The target was a rhodanese domain-containing protein from Sulfolobales.

Target sequence (residues cited without a prefix): MEVNEQYVSPFYPHIIDAFPSIVRKLWKKNQVLLLDIRTPMEYEDHHIPGALLVPLDYLDVLLHKIQHKEVAVICEHGNRARYATYGMPELWKGKKVYYMIGGMAGWMQMGYEVTSGMDENGKLWEKWIEELQ

Starting antibody Fv (heavy chain H:, light chain L:, each numbered sequentially): VH: DVQLQESGPSLVKPSQTLSLTCSVTGDLVYSDWWSWIRKFPGNRLEYMGYVDSRGRGHYNPSLKSRISITRDTSKNQYYLDLNSVTTEDTATYYCANYSPRYWGQGTLVTVSA VL: DIVLTQSPATLSVTPGNSVSLSCRASQSVKVFLHWYQQKSHESPRLLIKAAVFRVSGIPSRFSGSGSGTDFTLSINSVETEDFGMYFCQQDKSKNRTFGGGTKLEIK

In silico complex, binder last:
Amino acid sequence: MEVNEQYVSPFYPHIIDAFPSIVRKLWKKNQVLLLDIRTPMEYEDHHIPGALLVPLDYLDVLLHKIQHKEVAVICEHGNRARYATYGMPELWKGKKVYYMIGGMAGWMQMGYEVTSGMDENGKLWEKWIEELQ
Amino acid sequence: DVQLQESGPSLVKPSQTLSLTCSVTGDLVYSDWWSWIRKFPGNRLEYMGYVDSRGRGHYNPSLKSRISITRDTSKNQYYLDLNSVTTEDTATYYCANYSPRYWGQGTLVTVSA
Amino acid sequence: DIVLTQSPATLSVTPGNSVSLSCRASQSVKVFLHWYQQKSHESPRLLIKAAVFRVSGIPSRFSGSGSGTDFTLSINSVETEDFGMYFCQQDKSKNRTFGGGTKLEIK
């Protein structure tokens, strides 16, 4: 049930479980950055319009480039996103982080917005890595 | 940590199909994208291909007619099938995640008459 | 395919000395060149991602540099556990390739 789908861990109060319906509401209000941590090929195949691609392998080096105070962390089925949030809680200090339960698969099962292609938000992480050299 | 373990035969005859299984366990599971890499005698590494999050195989062009990479997500297992093997396919076979950052221990497969 | 050429093929070093390993790409991979270590009877271990970023848990004596086509892995004050094979790998192209490797051995 959507009302009861936001969980806050007593050990990691900055990390919140959220089903796709909750994340979509926050996104539509411009409250959260949708942070897609999948591979570039997964992003190109399908992604949420306006989502920012930061592949998981580069998240630790690129997170300082993200100025948004609230982010929703998204992978394909939820497993990578759980690792990136609850498995690395210190990475997100100073932010409010939504772990999107069920990932893109859950989002698509709900019939929510999806697009394809490598847009500017899909290319930015590569530019950031090059700049940090 | 993620643990990957290859299993399958260590000896395969020429013209047969080489079939290997990768079993994935651990606290972090990259269950969506898994690859196979092989190391030939003489230490040359070859990226063979991967299976994507939708179950589609993507293959090194040099192997495309002979290779199939598939998965069973309910078992966290990933499979390599390499058809019509020759002695040139003798190698140590590794399963790994997409990156690849996490690797199995590797399994030596000898193709010999 | 992007060919990665590693040199030297074998590098003999006395522990405590420093070494540099070269990887050259046949065309630009920008910064998307990665370094792996493989010791005998072990699987490869990622050391450096995107030319310069040391992976968590990798000793600070390992460092990487370069971009485009010319890349270097440096090991400052080689230790006995460092002996083994070193490979570069690129993922700039969809058909990922590895270098031929450099064997680091005790002098």

Every structure and outcome here was predicted by computation, and none was measured.

## Trial 1: L:Val52Leu

L:Val52, in CDR-L2, rested against the target's Gln133. Lengthening it to leucine gave a poorer predicted binder than the starting design. Leucine still met only Gln133, so its extra bulk apparently found nothing useful to cover.

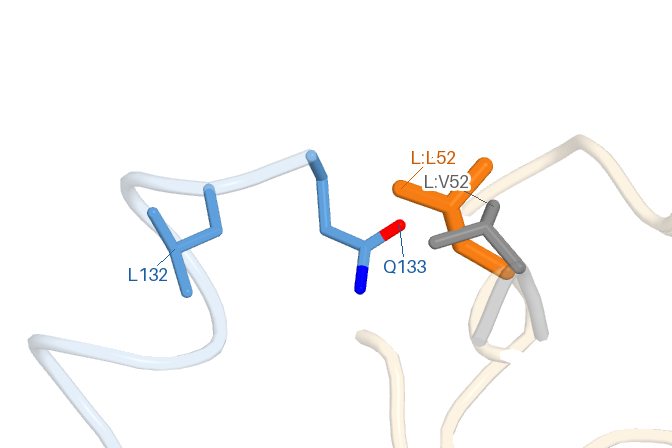
L:Val52Leu beside Leu132 and Gln133, with the old side chain gray, the new one orange and target residues blue. Here and below, any dashes link polar atoms that lie close in one sampled model; the text counts only contacts that most of the models share.

## Trial 2: H:Asp32Tyr + L:Phe32Ile

H:Asp32 in CDR-H1 formed a salt bridge with Arg80, touched Glu76 and lay near the like-charged Glu42, while L:Phe32 in CDR-L1 contacted Trp125 and Glu126. The pair of mutations underperformed badly in silico, leaving no reliable binding orientation. Losing the charge pair, the aromatic packing or both could have been responsible.

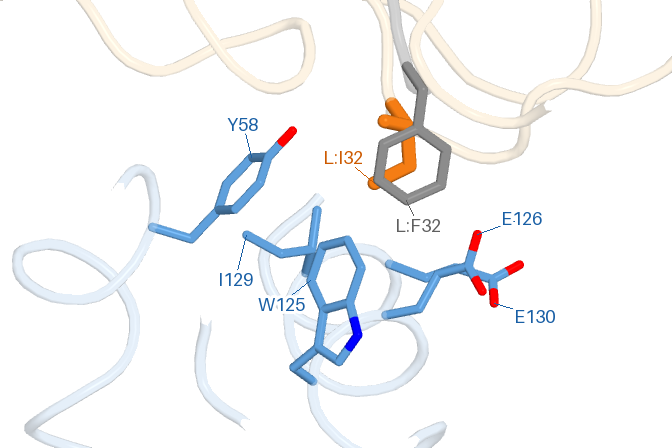
L:Phe32Ile among Tyr58, Trp125, Glu126, Ile129 and Glu130.

## Trial 3: H:Tyr30Thr

H:Tyr30 in CDR-H1 lay against Leu56. With threonine there, the modelled interface deteriorated sharply, and the antibody could not be placed with confidence. A short, branched side chain probably lacked the reach and packing surface of the ring.

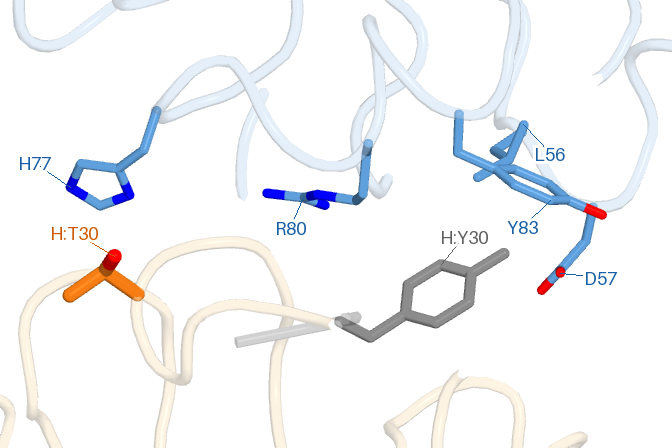
H:Tyr30Thr overlaid on the earlier pose, near Leu56, Arg80 and Tyr83.

## Trial 4: L:Val31Pro

L:Val31 in CDR-L1 touched Glu130 and Gln133. The proline variant outperformed the starting design in silico and became the incumbent. Proline kept both contacts and added Ile129, and L:Phe32 reached Tyr58, although L:Lys30 lost its salt bridge to Glu130. The compact ring may have fitted the target's C-terminal helix more closely while stiffening the loop.

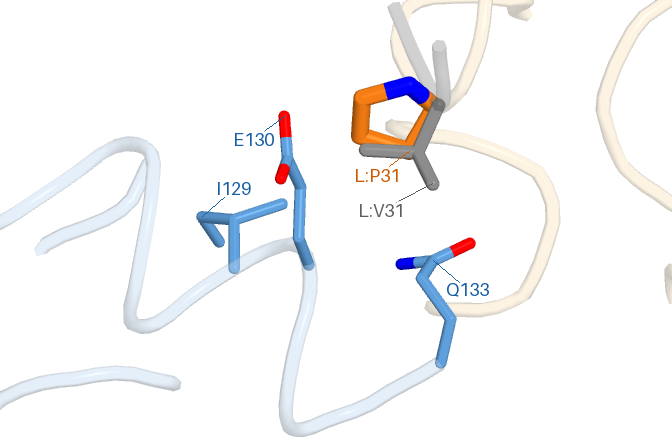
L:Val31Pro with Ile129, Glu130 and Gln133.

## Trial 5: H:Tyr50Leu

H:Tyr50 in CDR-H2 leaned on Met41. Leucine left predicted binding about level, and the incumbent stayed. The new side chain made no consistent target contact, suggesting that the ring's contact with Met41 contributed little.

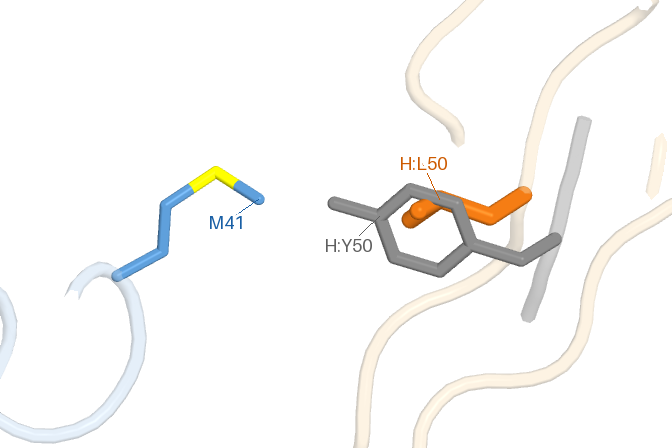
H:Tyr50Leu next to Met41.

## Trial 6: H:Asp32Gly + L:Ala50Met

H:Asp32 paired with Arg80, while L:Ala50 in CDR-L2 touched Tyr58 and hydrogen-bonded through its backbone to Gln133. Replacing both produced a far poorer predicted binder with no dependable pose. Glycine removed a charge partner and methionine may have crowded Tyr58, but their effects could not be separated.

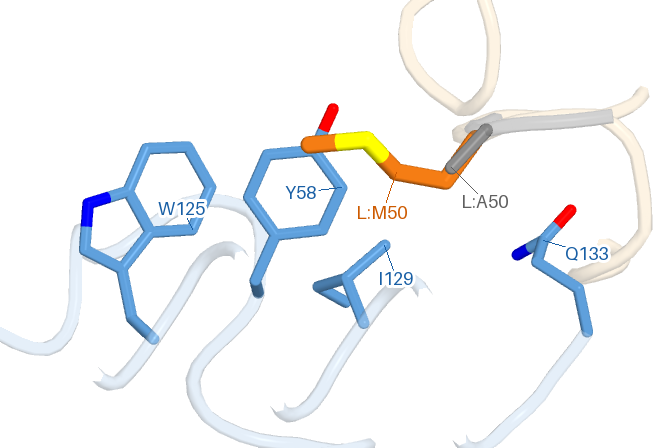
L:Ala50Met overlaid on the earlier pose, among Tyr58, Trp125, Ile129 and Gln133.

## Trial 7: H:Ser31Asp + H:Tyr50Phe

H:Ser31 in CDR-H1 hydrogen-bonded to Asn79, and H:Tyr50 contacted Met41. The modelled interface improved, and both mutations joined the incumbent. Aspartate formed a salt bridge with Arg80 and hydrogen bonds to the backbone of His77, Asn79 and Arg80, whereas phenylalanine only grazed Met41. A carboxylate suits a loop-to-helix junction offering backbone amides and an arginine, which made aspartate a plausible contributor, though neither mutation was tested alone.

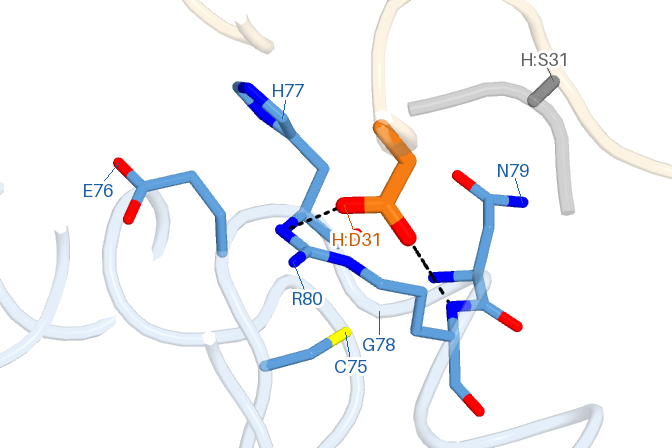
H:Ser31Asp near His77, Asn79 and Arg80, with the old binder overlaid on the new pose.

## Trial 8: L:Phe53Val

L:Phe53 in CDR-L2 covered a hydrophobic patch formed by Val61, Ile129 and Leu132. Valine underperformed the incumbent by a wide margin in silico. It reached only Val61, and the backbone hydrogen bond from L:Ala50 to Gln133 disappeared. Valine seemed too small to span the patch.

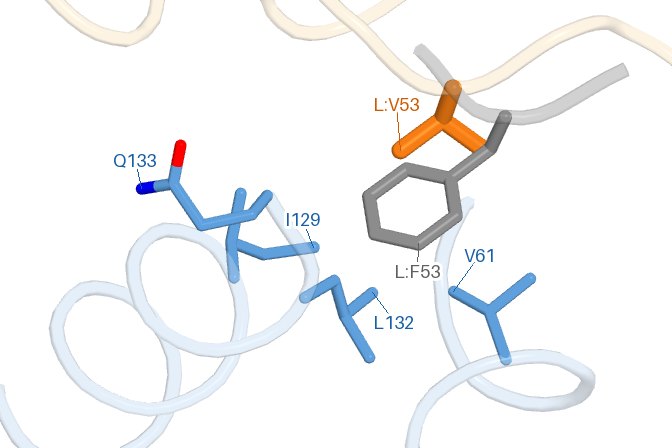
L:Phe53Val facing Val61, Ile129, Leu132 and Gln133.

## Trial 9: L:Phe53Ile

Isoleucine replaced the same ring over Val61, Ile129 and Leu132. The result was a poorer predicted binder. Again only the Val61 contact survived, and H:Asp31 lost its hydrogen bond to the Asn79 backbone. The extra carbon may have softened the loss relative to valine, but hydrophobicity apparently could not replace the ring's reach.

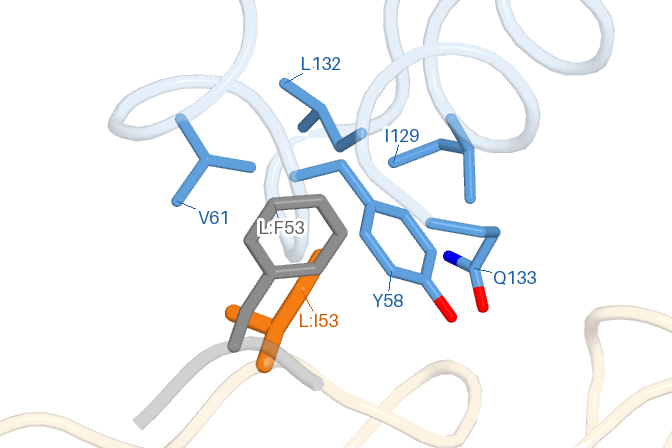
L:Phe53Ile with Tyr58, Val61, Ile129 and Leu132.

## Trial 10: H:Leu28Met + L:Pro31Leu

H:Leu28 in CDR-H1 touched Asn79, and L:Pro31 sat against Ile129, Glu130 and Gln133. With both mutated, the modelled interface deteriorated severely. Methionine met Arg80 and Tyr83 instead, H:Asp31 gained packing against Arg80, and leucine kept proline's partners, but L:Ala50 lost its hydrogen bond to Gln133. These contacts did not readily explain so large a decline.

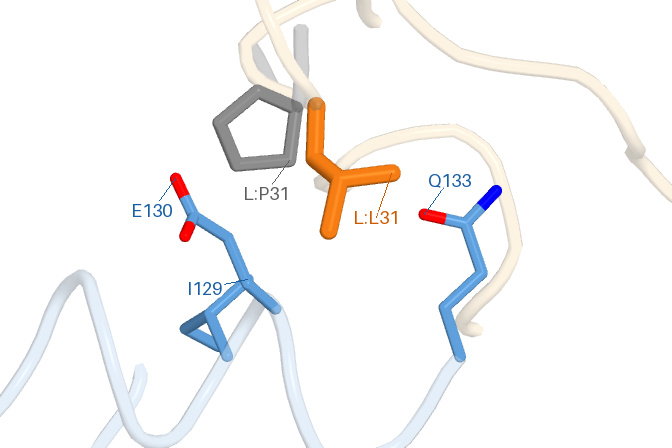
L:Pro31Leu beside Ile129, Glu130 and Gln133.

## Trial 11: H:Ser53Tyr + L:Lys49Gly

H:Ser53 in CDR-H2 hydrogen-bonded to Glu42. The framework residue L:Lys49 formed a salt bridge with Asp60, bonded to the Asp57 backbone and lay along Tyr58. The double mutant was a much poorer predicted binder, and its placement was uncertain. Glycine could supply none of lysine's side-chain interactions, and tyrosine may have been too bulky for the serine's site; either could account for the loss.

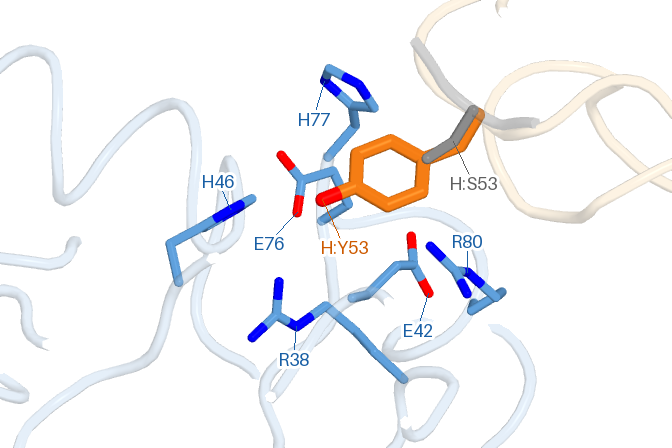
H:Ser53Tyr overlaid on the earlier pose, near Glu42, His46, Glu76 and His77.

## Trial 12: L:Pro31Ser

Serine replaced the proline lying against Ile129, Glu130 and Gln133. In silico, it underperformed. Serine hydrogen-bonded to Glu130 and Gln133, L:Phe32 reached Ile129, and the L:Gly66 backbone bonded to Gln133. However, L:Lys49 lost its Tyr58 contact and L:Ala50 its bond to Gln133. The new hydrogen bonds, which must compete with water, probably did not repay the loss of proline's packing and rigidity.

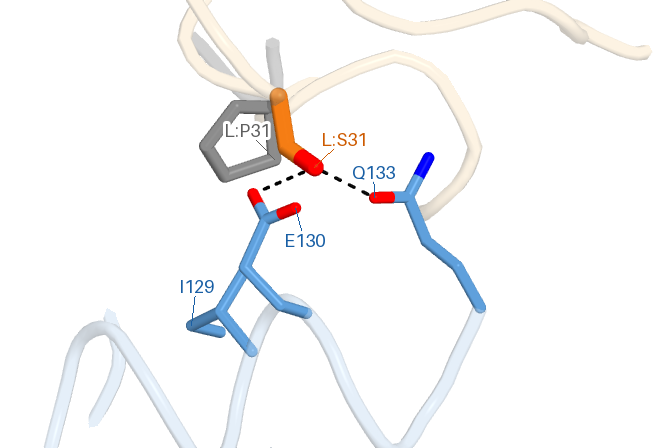
L:Pro31Ser alongside Ile129, Glu130 and Gln133.

## Trial 13: L:Ala50Gln

L:Ala50 sat against Tyr58, its backbone bonded to Gln133. Glutamine alone made the modelled interface deteriorate drastically, and no trustworthy pose emerged. The likeliest explanation was that the space beside Tyr58 could not take a long polar side chain.

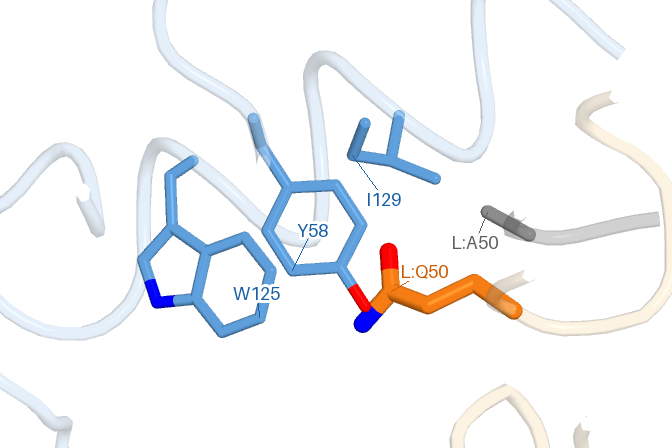
L:Ala50Gln among Tyr58, Trp125 and Ile129.

## Trial 14: L:Phe32Tyr + L:Ala50Ser

L:Phe32 contacted Trp125 and Glu126, and L:Ala50 contacted Tyr58 and Gln133; each mutation added a hydroxyl. Together they underperformed heavily in silico, with no well-defined binding mode. Burying an unpaired polar group in this largely nonpolar area may have been costly, though which hydroxyl mattered remained unresolved.

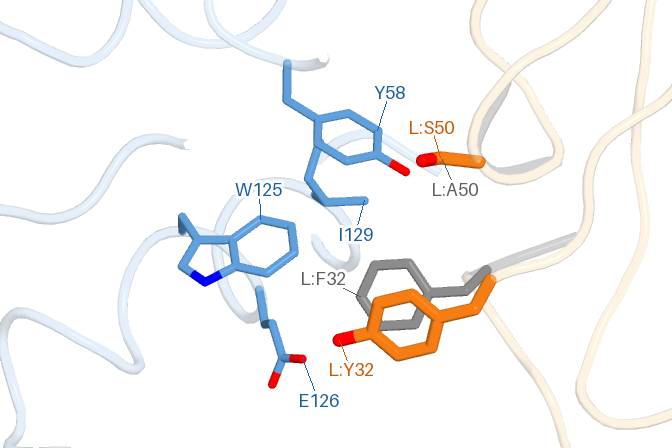
L:Phe32Tyr + L:Ala50Ser overlaid on the earlier pose, with Tyr58, Trp125, Glu126 and Ile129.

## Trial 15: L:Phe53Arg

Arginine took the place of the ring spanning Val61, Ile129 and Leu132. A far poorer predicted binder resulted, without a reliable pose. Arginine had ample length, but its charged tip was presumably ill suited to a hydrocarbon surface.

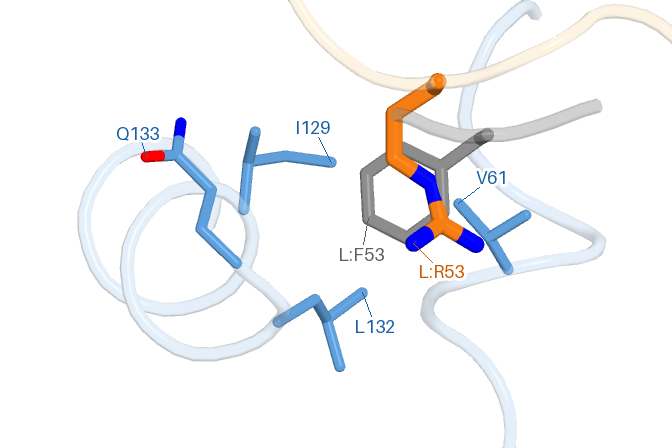
L:Phe53Arg near Val61, Ile129, Leu132 and Gln133.

## Trial 16: H:Trp33Leu

H:Trp33 in CDR-H1 lay against Thr39, Met41 and Glu42. Leucine gave a better predicted binder and was carried into the incumbent. It kept Thr39 and Glu42 but released Met41. Nearby, H:Tyr30 gained packing against Asn79 and Arg80 and a backbone-to-backbone hydrogen bond with Arg80, while H:Asp31 lost its His77 contacts and its bond to the Asn79 backbone. Removing the bulky indole may have let the loop settle more favorably.

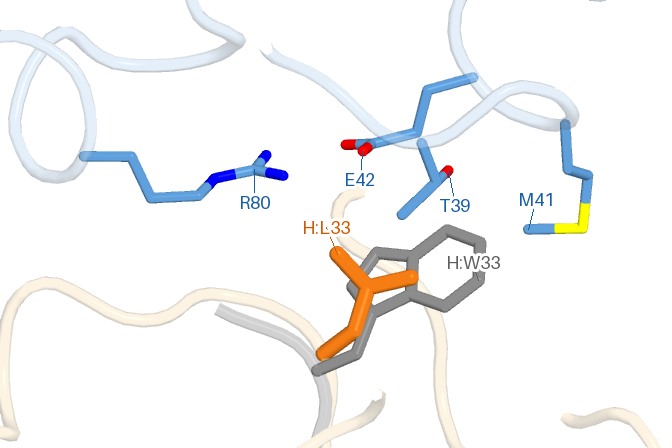
H:Trp33Leu with Thr39, Met41, Glu42 and Arg80.

## Trial 17: H:Arg56Tyr

H:Arg56 in CDR-H2 formed a salt bridge with Asp45. Tyrosine performed about equally in silico, so the incumbent was retained. It held no steady target contact, and H:Leu33 lost touch with Glu42. The bridge may have been dispensable because H:Arg54 also paired with Asp45.

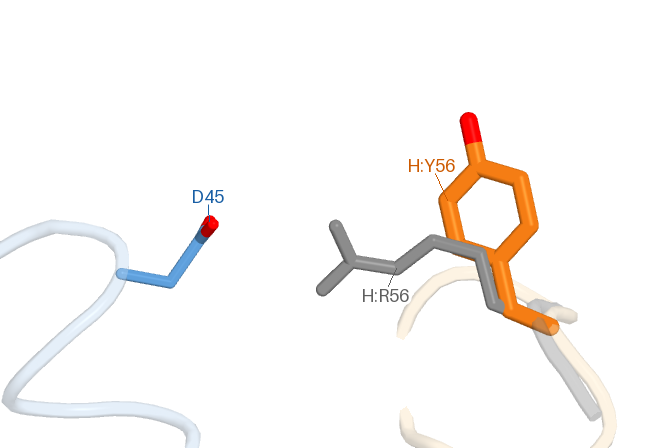
H:Arg56Tyr beside Asp45.

## The final design and the target's preferences

The best design came from trial 16 and carried H:Ser31Asp + H:Trp33Leu + H:Tyr50Phe + L:Val31Pro. It was a far better predicted binder than the start, with a confidently modelled interface.

Final sequence: VH: DVQLQESGPSLVKPSQTLSLTCSVTGDLVYDDLWSWIRKFPGNRLEYMGFVDSRGRGHYNPSLKSRISITRDTSKNQYYLDLNSVTTEDTATYYCANYSPRYWGQGTLVTVSA VL: DIVLTQSPATLSVTPGNSVSLSCRASQSVKPFLHWYQQKSHESPRLLIKAAVFRVSGIPSRFSGSGSGTDFTLSINSVETEDFGMYFCQQDKSKNRTFGGGTKLEIK

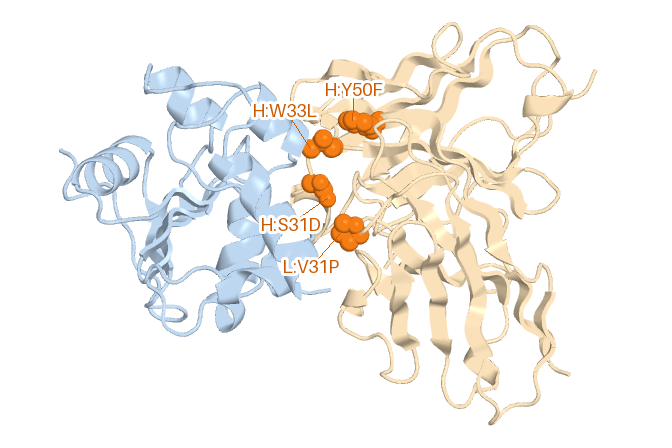
The final complex, with the target pale blue, the binder pale orange and side chains that differ from the start as orange spheres.

On the light chain, the predictions favored close nonpolar fit: phenylalanine at L:53 across Val61, Ile129 and Leu132, a small alanine at L:50 beside Tyr58, proline at L:31 against the C-terminal helix, and valine over leucine at L:52. They also supported keeping L:Phe32 against Trp125 and the L:Lys49 charge opposite Asp60, though both were changed only in double mutants.

On the heavy chain, they favored an aromatic H:Tyr30, which ended up against Asn79, Arg80 and Tyr83, and leucine over tryptophan at H:33. Acidic residues near Arg80 appeared helpful, on evidence from paired mutations only; H:Asp32 held that salt bridge in the final model, where H:Asp31 was no longer a principal contact. H:Arg54 on Asp45, H:Tyr98 on Thr39 and H:Ser99 on Asp57 went untested, while H:50 and H:56 tolerated the substitutions tried.

The predictions argued against shortening H:Tyr30, shrinking or charging L:Phe53, putting a long polar side chain at L:50, and trading the packing of L:Pro31 for hydrogen bonds.